The starting design is an 87-residue minibinder that lays its first helix against the strands and loops of a Corynebacterium 8-oxo-dGTP diphosphatase, with its third helix alongside. The structures here are models, so every effect on binding should be read as a prediction, not a measurement.

Target sequence: MYDVCVAYLLAQSGDVECVLLGEKRRGLGSGKVVAPGGKLEPGESPRDAVVREVREETGIDLADVALEQVAVIEYRFPTKAEWNQRSFVFRAQGIDAEPSDTTELAARWCPTDDVPYGRMWSDAQSWVPAVLSGETGIHRAITFGPDLSTVSDNTIVSEGDGGNAE

Starting binder: MEAALRGLRRIFNVLHYYYHQNKGDPEGFEEALREYPELARFVEAFKELVRRYGGDPEFRRVLASLLSSERYREMRPVMEELIAEAR

Predicted structure:
Amino acid sequence: MYDVCVAYLLAQSGDVECVLLGEKRRGLGSGKVVAPGGKLEPGESPRDAVVREVREETGIDLADVALEQVAVIEYRFPTKAEWNQRSFVFRAQGIDAEPSDTTELAARWCPTDDVPYGRMWSDAQSWVPAVLSGETGIHRAITFGPDLSTVSDNTIVSEGDGGNAE
Amino acid sequence: MEAALRGLRRIFNVLHYYYHQNKGDPEGFEEALREYPELARFVEAFKELVRRYGGDPEFRRVLASLLSSERYREMRPVMEELIAEAR
């Protein structure tokens, strides 16, 4: 199991709130619509990883942006365990920059009311709307079935005194 | 002018989202315009920028650069039609 990060970047355009999403060009989930992110490097904090990955994939610099970790999603693939991962989910508002295309991601601003959940991983609709609306402290354990596409279990993780600080 | 150019760049990016999500051709964009009220709002915002700033040399230069960029050139025919409609 490995750690990944993802950032849901929000911006206003007139009265419309938009989120930065893009079609993933390479790797796990190629062809899906995702938010920018990627694997943590050894010893790297989730925050440092998401700043690095967003810059690499979109060209957007988050160094002076307030980033909030709002969710942890634990993914399990019983029939393909090498895909097991823990995702640290960040949210940021007020993004004033425009993305550049990269070999990894073709990022575009998408109105939050028109997010294409049918093009995303099948679990996304169960928790991404909460992130976009500003909820925090989201901790889910999500299991994918043998087709690697259908969610077979989606539970709230409760560890007694724990939160996403763990 | 700075705000207008930021708005122009943002609008291109948003319209490009709809273009790609809806077949990636002019017919798909026309269908999306009927289906998505938010797209219609961005199209009208674009037309207003063109009407208000279309005579400004800097605005024209940036608009032309966006239309010819590798990122947006595939939707240039759609954008040029919108420019013509804006007058």
């Amino acid at each position: 199991m490995y750690d990944v990060c993802v950032a849901y970047l929000l911006a206003q355009s007139g009265d419309v709130e938009c989120v930065l999403l893009g079609e993933k060009r390479r790797g796990l989930g190629s062809g899906k619509v995702v938010a920018p992110g990627g694997k943590l490097e050894p010893g790297e904090s989730p925050r440092d990883a998401v700043v690095r990955e967003v810059r690499e994939e979109t060209g957007i610099d988050l160094a002076d942006v307030a980033l909030e970790q709002v969710a942890v999603i634990e993914y399990r693939f019983p029939t393909k365990a090498e895909w097991n991962q823990r995702s640290f989910v960040f949210r940021a508002q007020g993004i004033d920059a425009e993305p550049s295309d990269t070999t990894e991601l073709a990022a575009r601003w998408c109105p939050t009311d028109d997010v294409p959940y049918g093009r995303m991983w099948s679990d996304a609709q169960s928790w991404v709307p909460a992130v976009l609306s500003g909820e925090t402290g989201i901790h889910r354990a999500i299991t994918f079935g043998p087709d690697l596409s259908t969610v077979s279990d989606n539970t709230i993780v409760s560890e007694g005194d724990g939160g996403n600080a763990e | 002018m700075e705000a207008a150019l930021r708005g122009l760049r943002r609008i291109f990016n948003v319209l490009h989202y709809y273009y790609h999500q809806n077949k990636g051709d002019p017919e798909g964009f026309e269908e999306a315009l009927r289906e998505y009220p938010e797209l219609a709002r961005f199209v009208e915002a674009f037309k207003e920028l063109v009407r208000r700033y279309g005579g400004d040399p800097e605005f024209r230069r940036v608009l032309a650069s966006l239309l010819s960029s590798e990122r947006y050139r595939e939707m240039r025919p759609v954008m040029e039609e919108l420019i013509a409609e804006a007058r």

On binder helix 1, R10 forms a salt bridge with target E98, while N13 and V14 rest against target W109. Binder H16, Y17 and H20 gather around target R108, and binder Y18 and Q21 hydrogen-bond to target D114 and R119, respectively. From helix 3, binder E38, R41 and F42 meet the target around S13, D15 and V16. In the binder's loops, Y36 touches target D114 and R71 pairs with target D101.

## Round 1: R10M+Y17S+E38G

R10M+Y17S+E38G ranks far worse than the starting design, which remains the parent, the best design so far. The variant cannot be placed reliably on the target. It gives up the charge that paired with target E98, the ring against target R108, C110 and P111, and the side chain touching target V16. Any of these could matter.

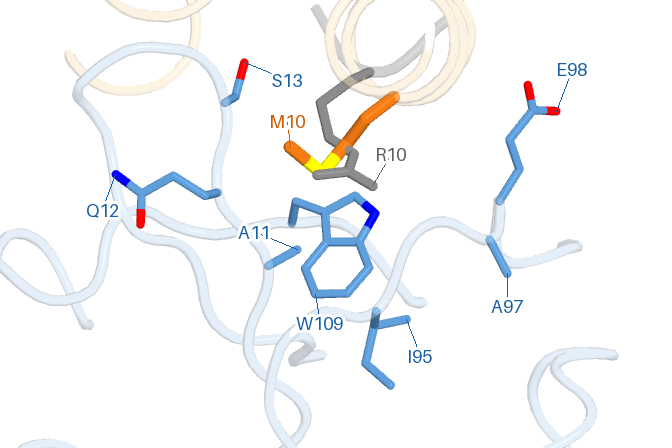
R10M is shown near target Q12, I95, E98 and W109, with the old side chain gray, the new one orange and target residues blue. These views use one predicted model apiece and draw its polar contacts as dashes; the description keeps to bonds found in a majority of the models.

## Round 2: R41Q

R41Q, on helix 3, brings a large predicted loss. The parent's arginine forms a salt bridge with target D15, which neutral glutamine cannot reproduce. The variant has no dependable binding arrangement, however, so it is uncertain whether that bridge is the reason.

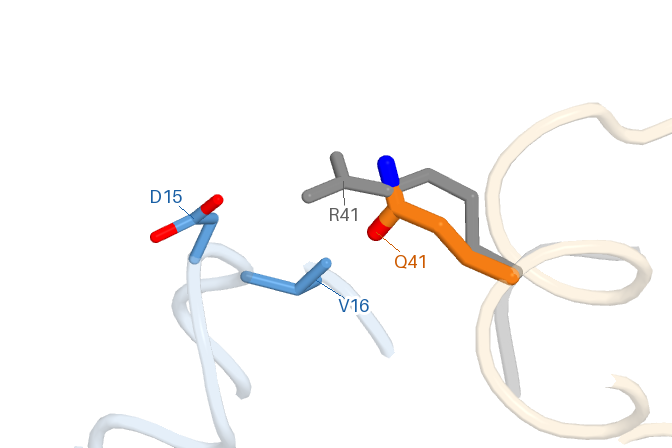
R41Q appears beside target D15 and V16.

## Round 3: H16Y

With H16Y, the modelled interface deteriorates sharply. Histidine lies against target R108 and hydrogen-bonds to it, whereas the tyrosine variant finds no convincing placement. The longer ring may hold its polar group in the wrong place for this arginine.

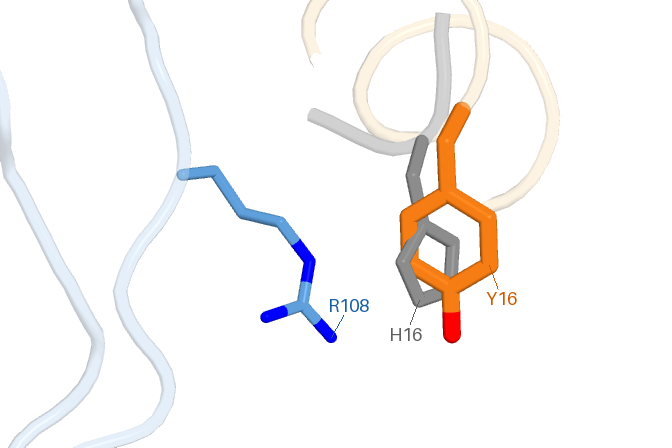
H16Y is drawn with target R108.

## Round 4: Y17W

Y17W ranks better and becomes the parent. Tyrosine touched target R108, C110 and P111 and hydrogen-bonded to the backbone of D114. Tryptophan keeps R108 and C110 and trades the rest for target L21, V33 and P116. This suggests that nonpolar packing is worth more here than the hydroxyl's hydrogen bond.

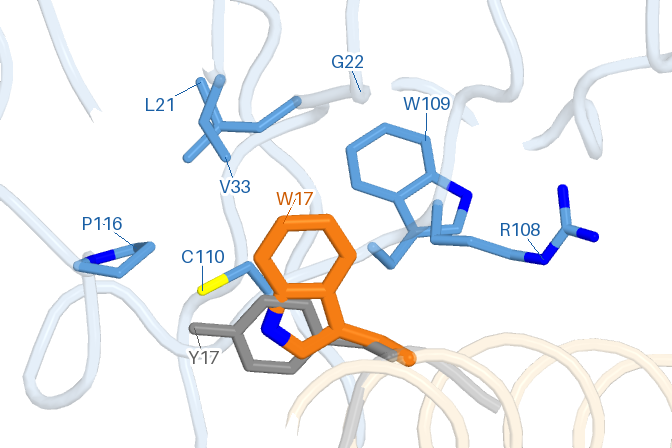
Y17W sits among target L21, V33, R108, C110 and P116.

## Round 5: V14I

V14I leaves the ranking about level, so the parent keeps valine. Both side chains touch target W109, but the longer isoleucine meets target C18 in place of P111. Nearby, binder F42 gains target P111 and binder E38 loses target V16. Packing seems to be redistributed with little net effect.

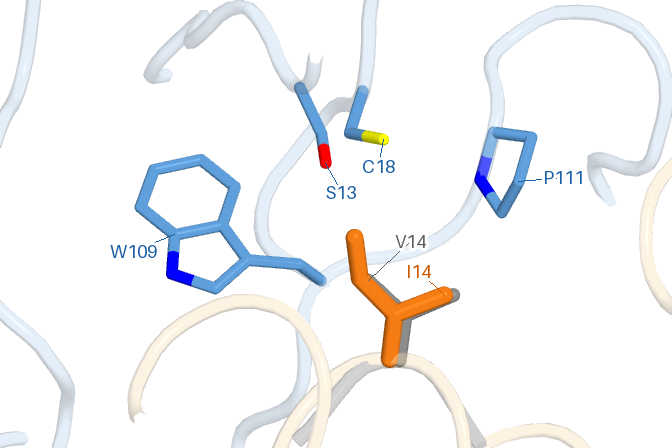
V14I is shown with target S13, C18, W109 and P111.

## Round 6: R9M+R10K+R71V

A large predicted loss follows R9M+R10K+R71V, and the binder's position becomes uncertain. In the parent, R9 only grazes target E98, but R10 pairs with it and bonds to the backbone of target I95, while binder R71 pairs with target D101. Lysine lacks arginine's broad array of hydrogen-bond donors, and valine lacks both reach and charge. Their effects cannot be separated here.

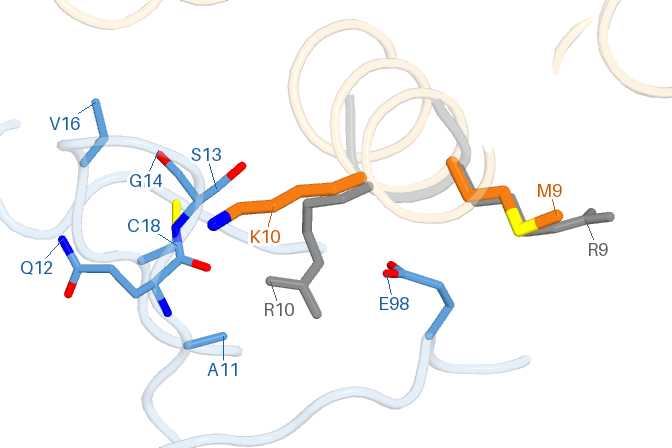
R10K and R9M, overlaid on the parent's pose, appear near target Q12, S13 and E98.

## Round 7: R41V

R41V ranks far worse and yields no trustworthy complex. In the current parent, R41 merely brushes target V16, so its contacts do not explain the result. Since glutamine also fared badly, the positive charge may matter in a less direct way.

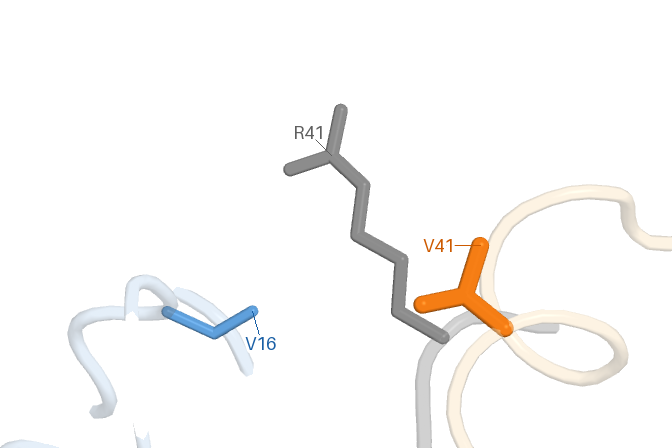
R41V is drawn next to target V16.

## Round 8: W17F

The modelled interface improves with W17F, which is carried forward. Phenylalanine retains target R108, C110 and P116 while giving up L21 and V33. Tryptophan's extra reach is evidently dispensable, and a compact, wholly nonpolar ring may fit this patch more comfortably.

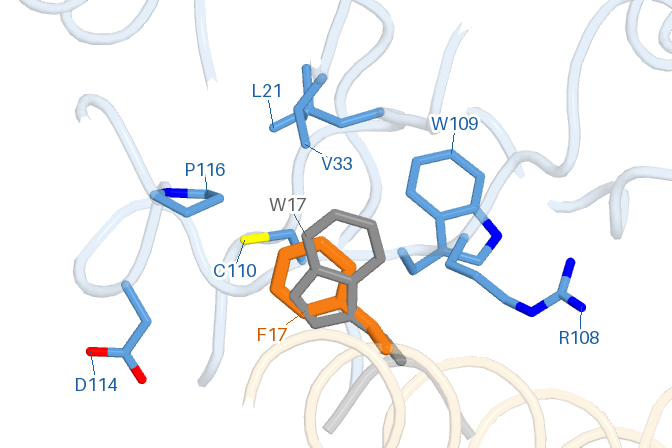
W17F is shown among target L21, V33, R108, C110 and P116.

## Round 9: H20E

H20E produces a large predicted loss. In this parent, histidine hydrogen-bonds to target E23, but glutamate makes no lasting contact with the target. Repulsion between the carboxylates is a likely cause. Elsewhere, binder R10 picks up target S13, and binder R71 stops packing against target D101.

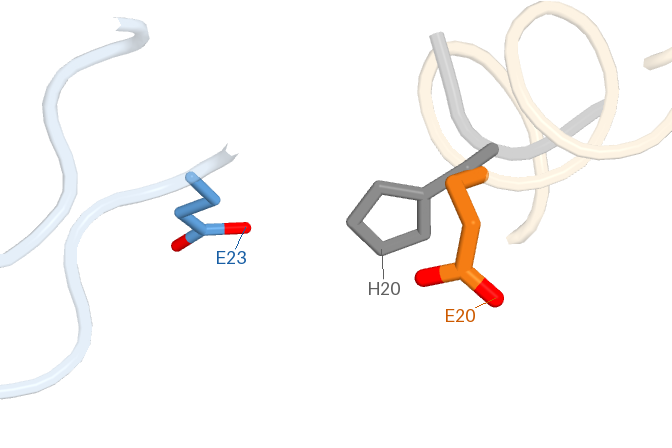
H20E appears with target E23.

## Round 10: Y18W

Y18W ranks far below the parent. Tyrosine rests against target P111 and D114 and hydrogen-bonds to the latter, while the tryptophan variant has no reliable pose. The bulkier indole probably cannot reproduce the geometry of a ring tipped with a hydroxyl.

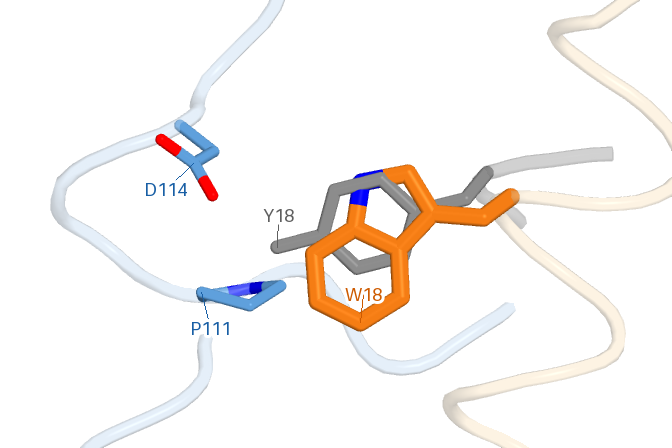
Y18W is drawn beside target P111 and D114.

## Round 11: R10Q+N13V

Under R10Q+N13V, the modelled interface deteriorates severely, leaving the placement unresolved. Glutamine cannot keep the salt bridge to target E98. Valine has no polar side-chain group to replace asparagine's hydrogen bond to the backbone of target W109, and it is also a modest helix former. Either substitution, or both, could be responsible.

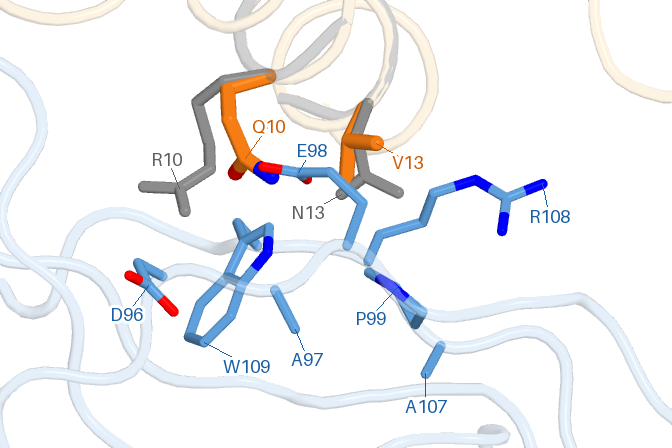
R10Q and N13V, overlaid on the parent's pose, are shown with target E98, P99, R108 and W109.

## Round 12: H16D+A45Q

H16D+A45Q gives a predicted gain, and both substitutions enter the parent. Aspartate stays against target R108 and turns histidine's hydrogen bond into a salt bridge. Binder position 45, on helix 3, has no persistent target contact before or after. The new charge pair is the more plausible explanation, although neither substitution is tested alone.

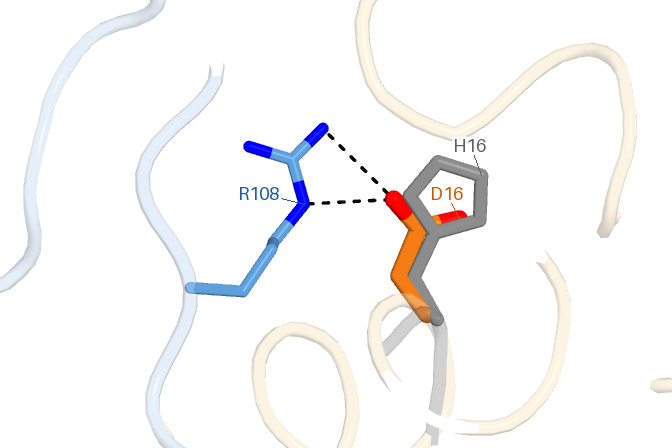
H16D is shown beside target R108.

## Round 13: V14I+Q21E+F42V

V14I+Q21E+F42V ranks better and is the new parent. Binder I14 adds target C18 to its contacts with W109 and P111, and binder E21 converts a hydrogen bond with target R119 into a salt bridge. The smaller V42 keeps target V16 but releases S13, which now hydrogen-bonds to binder Q45 through both backbone and side chain.

Further off, binder R10 regains the backbone of target I95, while binder E38 and R71 lose packing with target V16 and R108, respectively. V14I alone was neutral in an earlier parent, which points toward the other substitutions or the combination.

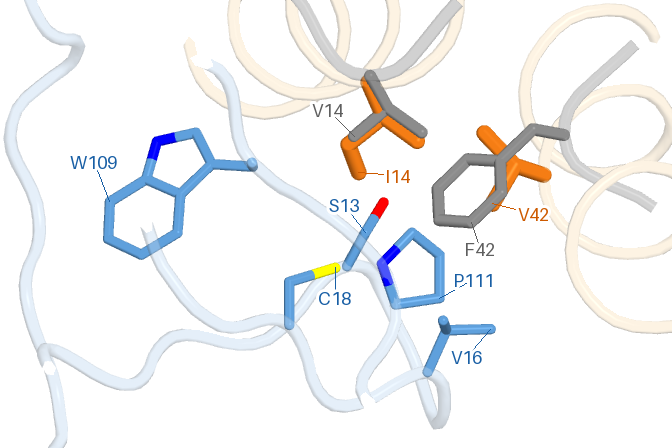
V14I and F42V appear with target S13, V16, C18, W109 and P111.

## Round 14: I14V

The reversal I14V makes no appreciable difference to the ranking, and isoleucine stays. Valine holds target P111 but loses C18 and W109. Binder R10 and F17 gain target S13 and P111, respectively, and binder R71 loses its salt bridge to target D101. Again, either branched hydrophobic residue appears adequate.

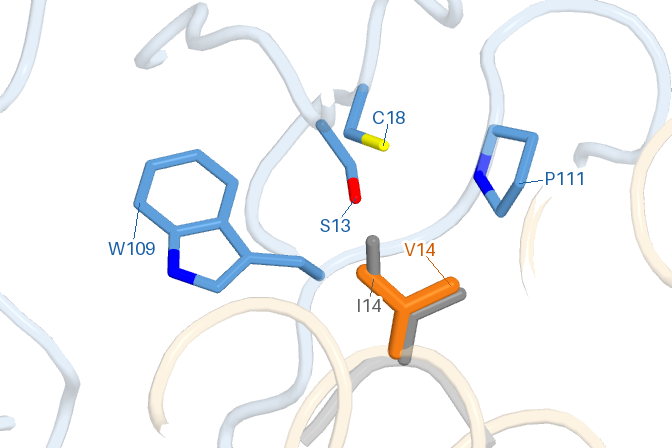
I14V is drawn among target S13, C18, W109 and P111.

## Round 15: E21Y

E21Y is a predicted loss. Tyrosine spreads over target G22, E23 and V33 and hydrogen-bonds to the E23 backbone, while its own backbone bonds to target R119. The salt bridge with R119 is gone, however, and the wider contact apparently does not make up for it.

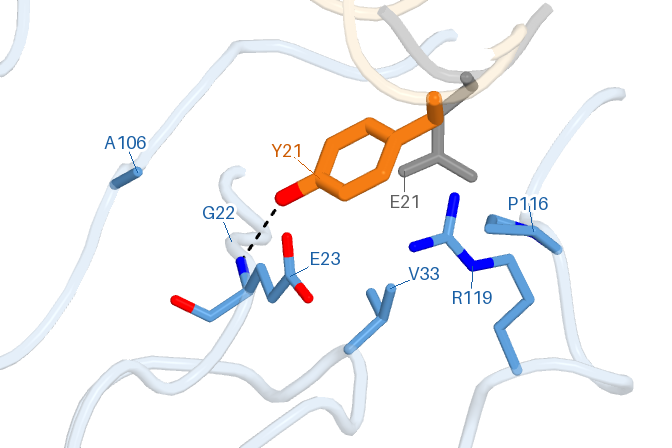
E21Y is shown near target G22, E23, V33 and R119.

## Round 16: R10K+L39R

The modelled interface deteriorates greatly with R10K+L39R. Lysine still pairs with target E98 but loses arginine's hydrogen bonds to the backbone of target Q12 and I95. Binder R39 forms a salt bridge with target D114, which leucine scarcely reached.

The surroundings shift too. Binder R41 and Q45 gain polar contacts with target D113 and D15, but binder Y36 leaves target D114, and binder E38 loses target P111 and sits near the like-charged D114. The missing backbone bonds or this rearrangement could outweigh the new salt bridges.

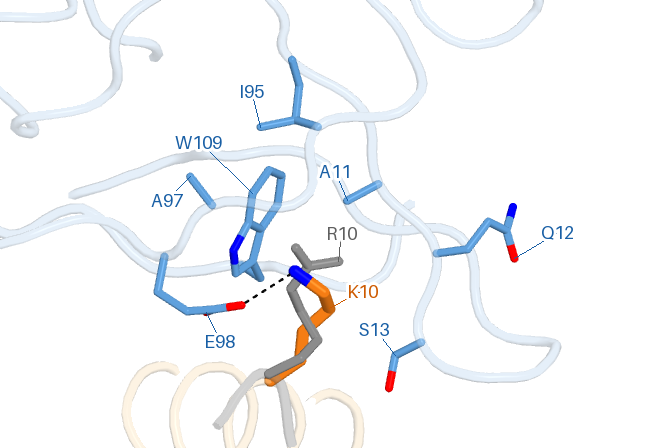
R10K appears with target Q12, S13, I95, E98 and W109.

## Round 17: F17Y+Y18H

F17Y+Y18H ranks far worse. Binder Y17 touches the same target residues as phenylalanine, and binder H18 still lies against target P111 and D114, but the hydrogen bond to D114 disappears. Losing that bond may be costly, as may returning a hydroxyl to position 17. This pair cannot distinguish the two.

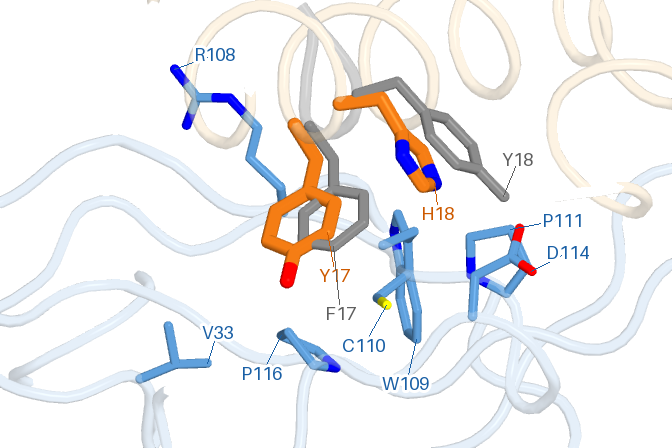
F17Y and Y18H are drawn with target R108, C110, P111, D114 and P116.

## Round 18: Y18I+E38D+R71L

Y18I+E38D+R71L brings a large predicted loss, so the parent stands. Isoleucine fails to maintain tyrosine's contacts with target P111 and D114. Binder D38 touches target V16 but lies near the negative charges of both D113 and D114. Binder L71 touches target D101 without the salt bridge and loses the backbone hydrogen bonds to target P99 and A107. All three substitutions may contribute.

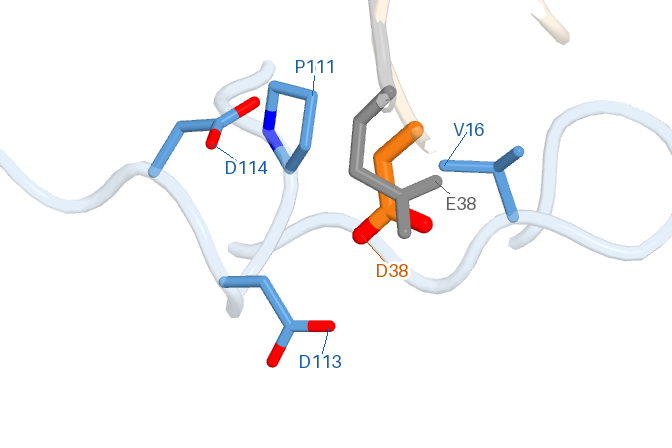
E38D is shown with target V16, P111, D113 and D114.

## What this target wants

The best design is the one from round 13. It carries V14I+H16D+Y17F+Q21E+F42V+A45Q relative to the start, ranks far better, and has a confidently predicted interface.

Final binder: MEAALRGLRRIFNILDFYYHENKGDPEGFEEALREYPELARVVEQFKELVRRYGGDPEFRRVLASLLSSERYREMRPVMEELIAEAR

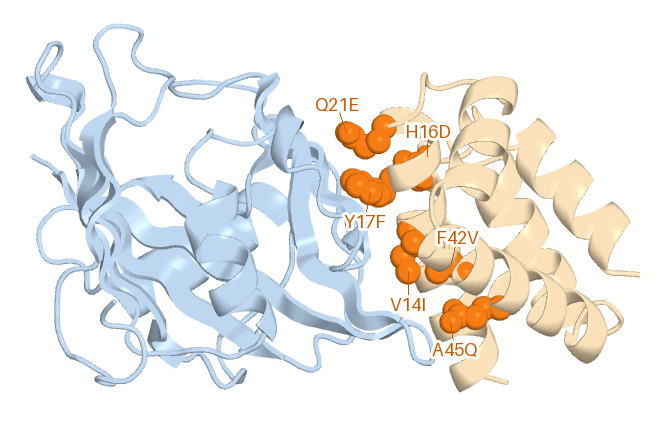
The final complex shows the target in pale blue and the binder in pale orange, with side chains that differ from the start as orange spheres.

The predictions favor a helix with a hydrophobic center over target W109, C110, P111 and P116. Binder position 14 accepts valine or isoleucine, and position 17 prefers phenylalanine to tryptophan, and tryptophan to tyrosine. Position 18 favors tyrosine, probably because it combines packing with a hydrogen bond to target D114.

Around that center, the predictions favor complementary charges: binder R10 with target E98, D16 with target R108, E21 with target R119, and R71 with target D101. Binder R10, N13, Q45 and R71 also hydrogen-bond to the target backbone, and the small V42 lies against target V16. Much of this evidence comes from combined substitutions, so it supports the pattern more firmly than any one residue. Single substitutions argue for keeping binder H20 and R41, despite their limited contact in the final model.

The models disfavor tyrosine at binder positions 16 and 21, an acid at position 20 facing target E23, and variants that replace R10 or Y18. They favor preserving well-placed charge pairs and hydrogen bonds over simply touching more of the target.